Interviewer: This site on a bacterial STAS-like domain-containing protein is mostly loop, rich in glycine, proline and serine, with a few aromatic and charged side chains. How does a binder grip a surface where so much of the chemistry is backbone? Here are the two chains.

Target: MTQSRVSVAKDFSKYPAGRFIADGPASGEEFRERFLLPALRNNNSLIIELDGTRGYGSSFLEEAFGGAVREGFGPDFVRESIELVTDDESLKEEIYDYIDHGANPE

Starting 90-residue minibinder: LIEQLQSLIDLIEDLFRDPKLLEKIQKAVNEIFGNNPEIRQYYPDVASLIQRIRGAKFGSADYNELVAILIAFLDFTKKKAEEIEAANHN

Computed backbone of the complex, before any changes:
């Protein structure tokens, strides 16, 4: 399993915002499509550095991570394929919750 | 140009707490995009976002998300301006 690394702030946007690509740049859908799905499809591990942004809205996070489950990847596979790097433990727990409930968001 | 866009982004961050800034932001957007034809293609999306913010209830989740998207779009515009400036130095 090859391991890749992405910094949301440096490699994507300091201002992640919105759920879908149609909402604007730097959406959760865009992050999922550009970074997360390629790693999942190739069975690669992805290290995701989350610090350095303005912050994260729930729509962004749910679409990026819960959306990966809706693309057909099991929640356990998604969890095992990513490593979340942040000083904010509650952010990690929020993301894991979106993954666990991706097939039935709410 | 790039500094003007960053200053505009910094001003818009106050929009989360002070909705009365919206008209000041609209005026600044009109000036910056009017004086810089290389980014004019992005004006319709920015103008649309400002109108959607104007129609949203202050403090609502919709308002906050639209403000965040506006900031993201101006950062995207700033990056495009940086790319154009870099290309012109070659």
């Amino acid at each position: 399993m090859t391991q890749s690394r992405v910094s949301v702030a440096k490699d994507f946007s300091k201002y992640p915002a919105g759920r879908f690509i149609a909402d604007g740049p730097a959406s959760g859908e865009e992050f999922r499509e550009r970074f997360l799905l390629p790693a999942l499809r190739n069975n690669n591990s992805l290290i995701i550095e989350l610090d350095g942004t303005r912050g994260y809205g729930s729509s962004f996070l749910e679409e990026a991570f819960g959306g990966a489950v809706r693309e057909g990847f099991g929640p356990d596979f998604v969890r095992e394929s990513i490593e979340l790097v942040t000083d904010d433990e509650s952010l990690k727990e929020e993301i894991y919750d979106y993954i666990d409930h991706g097939a039935n968001p709410e | 140009l790039i500094e003007q866009l960053q200053s505009l982004i910094d001003l818009i961050e106050d929009l989360f707490r002070d909705p009365k800034l919206l008209e000041k932001i609209q005026k600044a957007v009109n000036e910056i995009f009017g004086n810089n034809p290389e980014i004019r293609q992005y004006y319709p999306d920015v103008a649309s976002l400002i109108q959607r913010i104007r129609g949203a209830k202050f403090g609502s989740a919709d308002y906050n998300e639209l403000v965040a998207i506006l900031i993201a779009f101006l950062d995207f515009t700033k990056k495009k301006a940086e790319e154009i400036e870099a290309a012109n130095h070659n």

Designer: At the start, mainly through its fourth helix, which lies across target residues Y15, A17, G18, D23, P25 and S59, while its first helix meets the target's Y15 and R54. All the structures and binding effects here are computed, and none has been tested experimentally.

Interviewer: Each mutant is made from the running best, initially that starting binder. What does F16E do to its affinity for the target?

Designer: It is predicted to lower it sharply. F16, on binder helix 1, rests against target R54. Glutamate might seem a natural partner for arginine, but the mutant has no reliable bound arrangement. An aromatic ring can lie along an arginine side chain, and charge alone apparently cannot replace that. F16 stays.

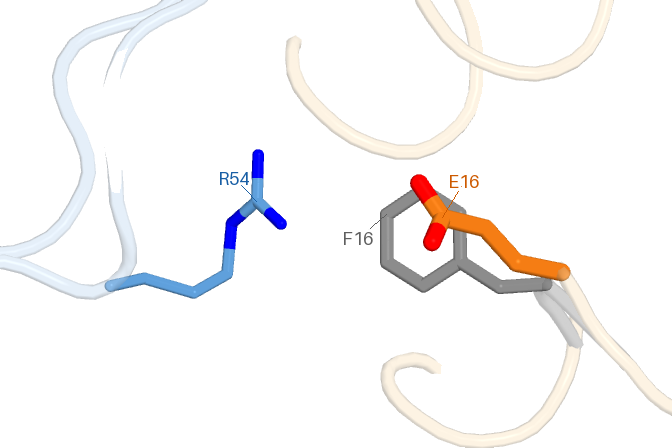
F16E laid onto the earlier design's pose near target R54, with the old side chain gray, the new one orange and target residues blue. Here and below, any dashes link polar atoms that lie close in one sampled model; the text goes by what most predictions agree on, which may be fewer bonds.

Interviewer: Summarise the binding consequence of A68L.

Designer: Greatly enhanced binding is predicted, making this the running best. The alanine on helix 4 only grazes target A17 and R54, whereas leucine nestles against both, along with Y15 and Y56. It probably fills vacant space with nonpolar surface. The binder also shifts: its E13 gains a salt bridge to target R54, and its E65 a hydrogen bond to the backbone of target G18, while its I69 leaves target D23.

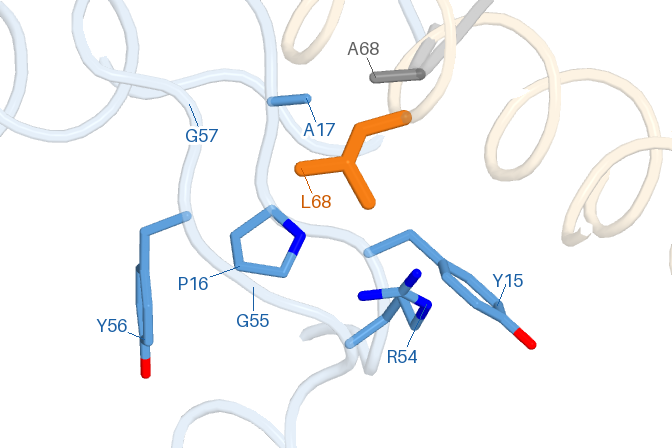
A68L with target residues Y15 to A17 and R54 to G57.

Interviewer: Would L68Y bind any differently from the running best?

Designer: Yes, far more weakly, by prediction. Leucine fits among target Y15, A17, R54 and Y56, but with tyrosine the binder cannot be placed with confidence. I infer that alanine underfills this space, while a rigid ring with a polar tip is too much for it. L68 is kept.

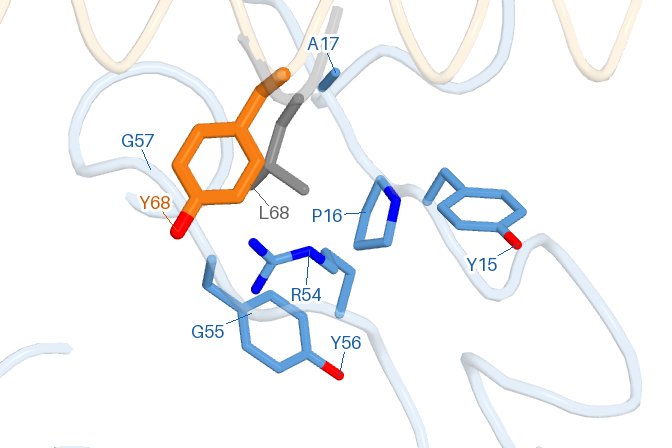
L68Y among target residues including Y15, A17, R54 and Y56.

Interviewer: Any binding benefit from E65Q?

Designer: None, it's a large predicted liability. E65, on helix 4, sits against target A17, G57 and S59. It hydrogen-bonds to the backbone of G18, S58, S59 and F60, and to the S59 side chain. Glutamine is nearly the same shape, yet gives no convincing complex. Backbone NH groups at the start of a helix suit a negative carboxylate, so a neutral amide, which trades an acceptor oxygen for a donor, is probably a poor match.

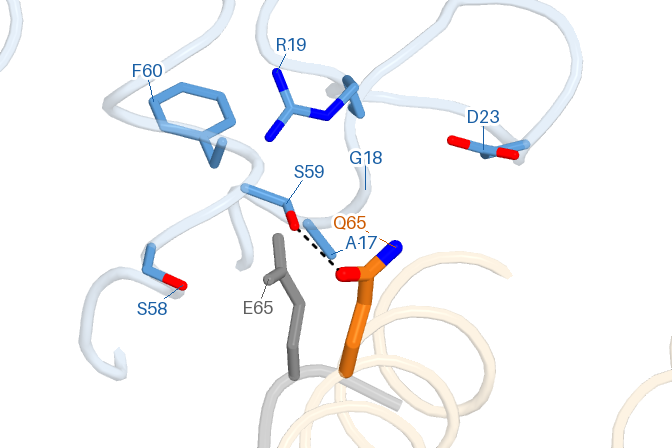
E65Q beside target residues including G18, S58, S59 and F60.

Interviewer: What does E65V do to affinity?

Designer: Modelled affinity falls steeply, and no dependable binding mode emerges. Valine's short, nonpolar side chain can make none of glutamate's hydrogen bonds to target G18 and S58 through F60, and would likely leave those polar groups without partners. E65 stays.

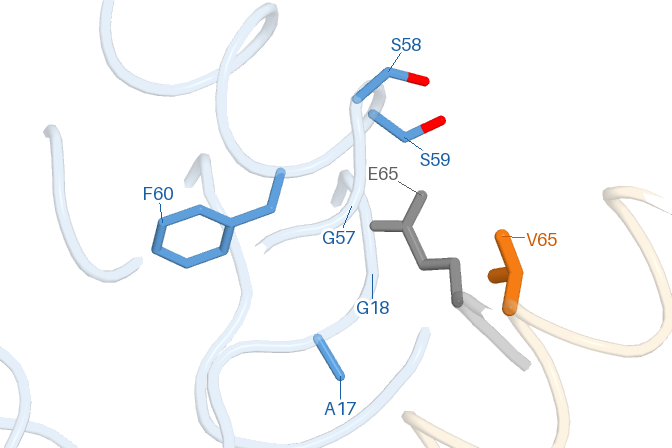
E65V with target A17, G18 and G57 to F60.

Interviewer: How would you sum up I69M?

Designer: Enhanced predicted binding, and it becomes the running best. Isoleucine at this helix 4 position touches target A17 and G18. Methionine keeps both and extends to D23, plausibly because a longer, flexible chain can follow the loop. The gain comes even though binder A72 loses contact with target P25, and binder R17 approaches the similarly charged target R54.

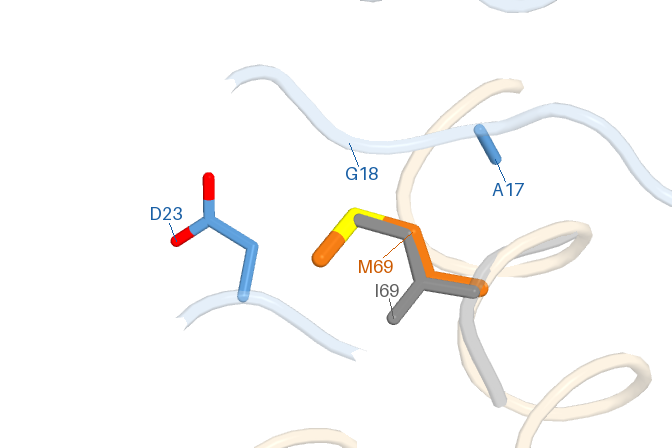
I69M with target A17, G18 and D23.

Interviewer: Would E65Q, L68Q and M69N together change binding?

Designer: Yes, it is expected to be much weaker, so the running best stands. These mutations remove the carboxylate that engages the target backbone and put polar amides where L68 and M69 cover the surface around target A17. No trustworthy bound structure results. E65Q is very damaging alone, so the cost of the other two can't be read from this mutant.

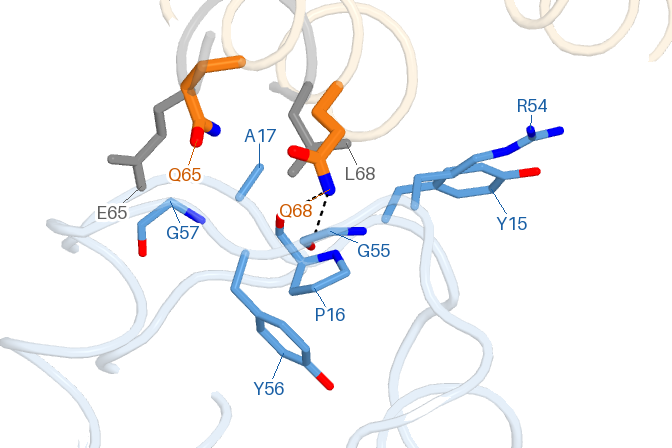
E65Q and L68Q with target Y15 to A17 and R54 to G57.

Interviewer: Is there any benefit from M69F?

Designer: No, a heavy penalty is predicted. Methionine lies along target A17, G18 and D23, whereas phenylalanine leaves the binder's placement uncertain. Both are hydrophobic, which points to shape: a broad, rigid ring may not fit where a slender chain does. M69 remains.

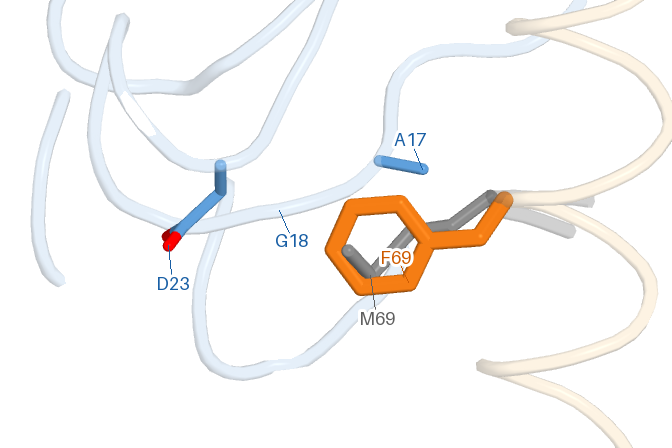
M69F beside target A17, G18 and D23.

Interviewer: What do D45L, F73A and L74V together do to affinity?

Designer: They raise predicted affinity, and all three pass into the running best. On helix 3, D45 has no consistent contact with the target, but leucine reaches its G24. On helix 4, F73 leans on target P25, which alanine only brushes, and position 74 makes no lasting target contact either way. The new contact may help, as may removing an acid from the neighbourhood of target D23, but no single mutation can be credited.

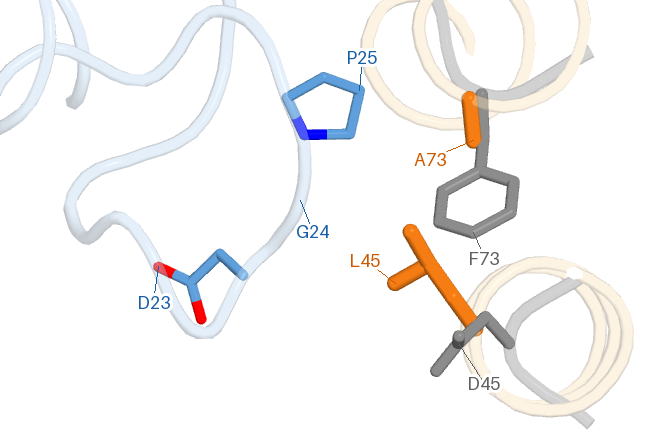
D45L and F73A with target D23, G24 and P25.

Interviewer: Summarise the consequence of combining P19A, F58L and A73S.

Designer: Essentially unaltered binding in the prediction, so none is carried forward. Binder positions 19, in helix 2, and 58, in a loop, have no stable hold on the target before or after. Serine at 73 skims target P25 just as alanine does. Binder L45 loses its contact with target G24, which suggests that contact isn't essential.

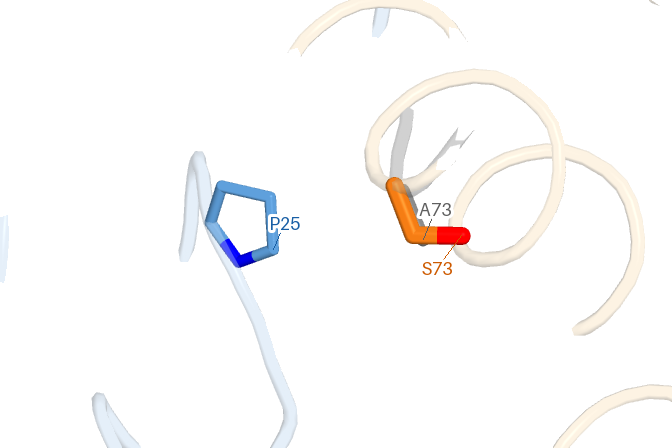
A73S beside target P25.

Interviewer: Would E65F bind differently from the running best?

Designer: Yes, much more weakly in the modelling, with no credible docked arrangement. Phenylalanine brings bulk but nothing to replace the hydrogen bonds to target G18, S58, S59 and F60. Taken with glutamine and valine, it suggests that the carboxylate itself matters. E65 is retained.

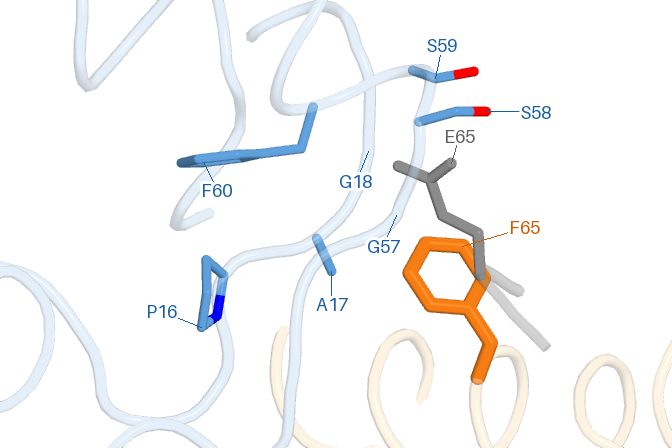
E65F with target P16 to G18 and G57 to F60.

Interviewer: Any gain from M69L?

Designer: None, it's a predicted liability, and M69 stays. Leucine touches the same target residues, A17, G18 and D23. Elsewhere, binder A72 regains target P25 while binder L45 loses target G24. Those contacts don't clearly explain the drop, though methionine's advantage over isoleucine, leucine and phenylalanine is consistent with a preference for a flexible, unbranched chain.

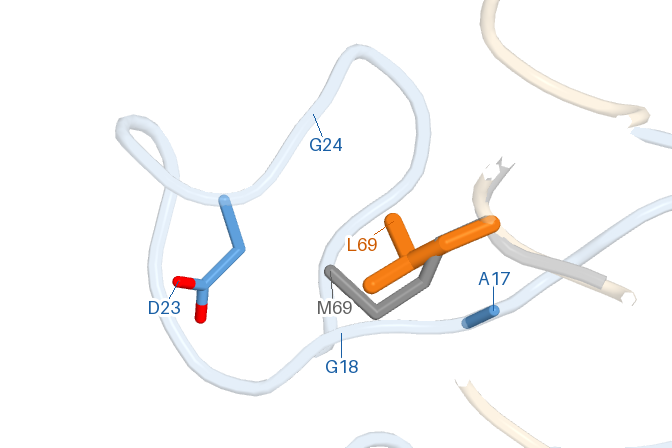
M69L with target A17, G18, D23 and G24.

Interviewer: How does E13Y affect affinity?

Designer: It lowers the computed affinity. E13, on helix 1, forms a salt bridge with target R54. Tyrosine lies against that arginine but cannot pair with it as an opposite charge, and binder F16 loses its own contact with R54. The ring seems to cost more than it supplies, so E13 is kept.

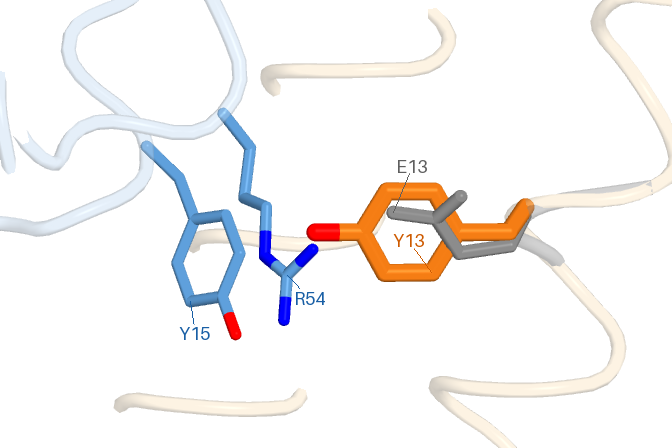
E13Y with target Y15 and R54.

Interviewer: And the binding consequence of E13W?

Designer: Greatly reduced binding is predicted, leaving the running best unchanged. Tryptophan touches target Y15 as well as R54, but the salt bridge goes. Binder F16 and L68 both come away from R54, and binder E65 no longer rests on target A17. The larger ring appears to disturb the centre of the interface, which could explain why it fares worse than tyrosine.

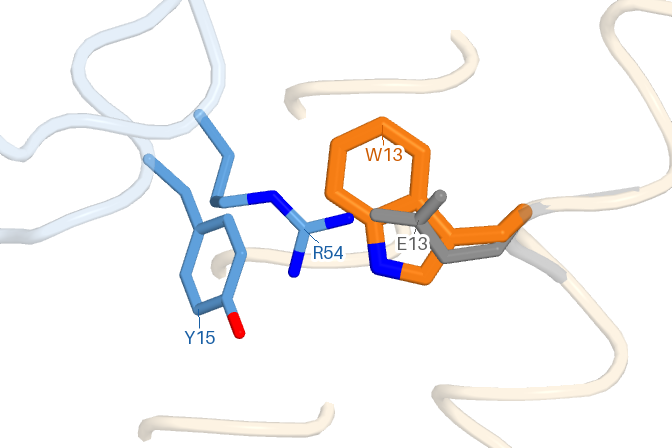
E13W beside target Y15 and R54.

Interviewer: Would I71W make any difference to binding?

Designer: Yes, it is predicted to weaken it. I71, on helix 4, sits against target Y15. Tryptophan keeps that contact and adds target R54, and binder A72 also meets Y15, but binder F16 loses R54. As at position 13, a new ring may be competing with F16 for the arginine. I71 stays.

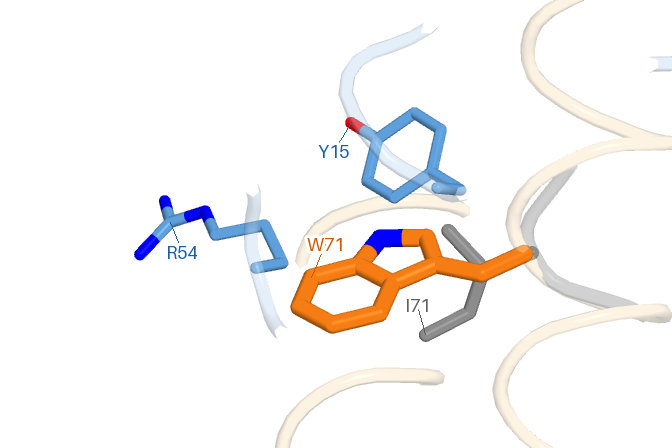
I71W with target Y15 and R54.

Interviewer: Does A72L offer any binding benefit?

Designer: No, it's a major predicted liability, so A72 remains. This helix 4 alanine lightly touches target Y15, P25 and A26. Leucine makes fuller contact with P25 and A26, but binder L45, L68 and M69 lose target G24, Y15 and D23, respectively. The extra bulk probably acts as a wedge between the proteins.

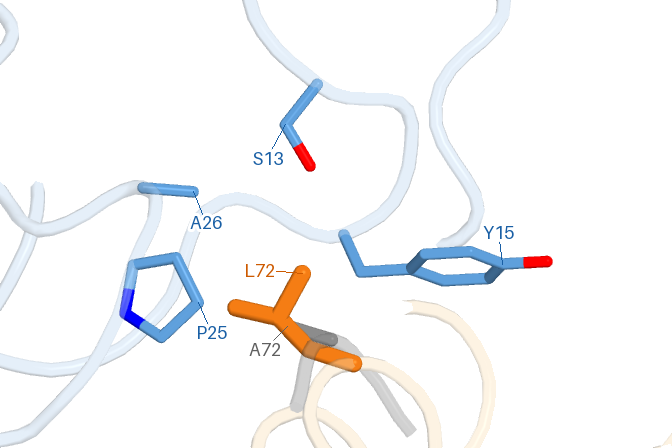
A72L with target S13, Y15, P25 and A26.

Interviewer: Which design comes out best overall?

Designer: The one carrying D45L, A68L, I69M, F73A and L74V. It is predicted to bind far better than the start, and its interface is modelled with confidence.

Its sequence: LIEQLQSLIDLIEDLFRDPKLLEKIQKAVNEIFGNNPEIRQYYPLVASLIQRIRGAKFGSADYNELVLMLIAAVDFTKKKAEEIEAANHN

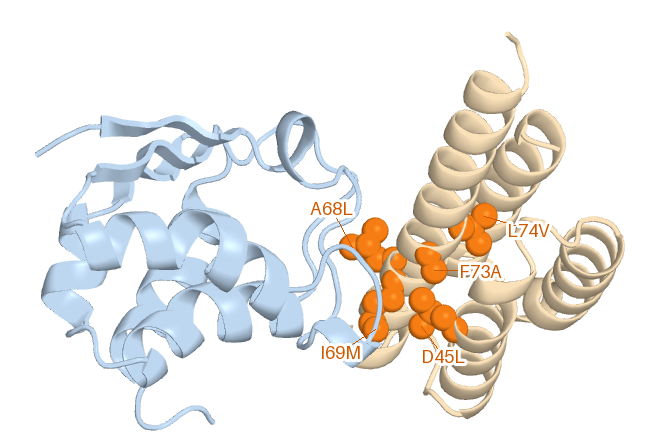
The whole final complex, with the target pale blue, the binder pale orange and the side chains that differ from the start as orange spheres.

Interviewer: So what does this target want from a binder?

Designer: The predictions favor an interface built around binder positions 65, 68 and 69. Glutamate at 65 accepts hydrogen bonds from the target backbone at G18 and S58 through F60. Leucine at 68 fills the space bounded by target Y15, A17 and R54 through Y56. Flexible methionine at 69 follows target A17, G18 and D23.

Around that centre, they favor holding target R54 with both an acid at binder position 13 and an aromatic ring at 16, while keeping isoleucine at 71 against target Y15 and a small residue at 72. Binder D75 and F76 also touch target Y15 and P25, respectively, though no mutant tests them, and L45, A73 and V74 are supported only as a group.

The predictions argue against replacing the carboxylate at 65, trading F16 for an acid, putting aromatic rings at 13, 68, 69 or 71, and adding bulk at 72. On this surface, a larger side chain seems to help only where it fills available space without dislodging its neighbours' key contacts.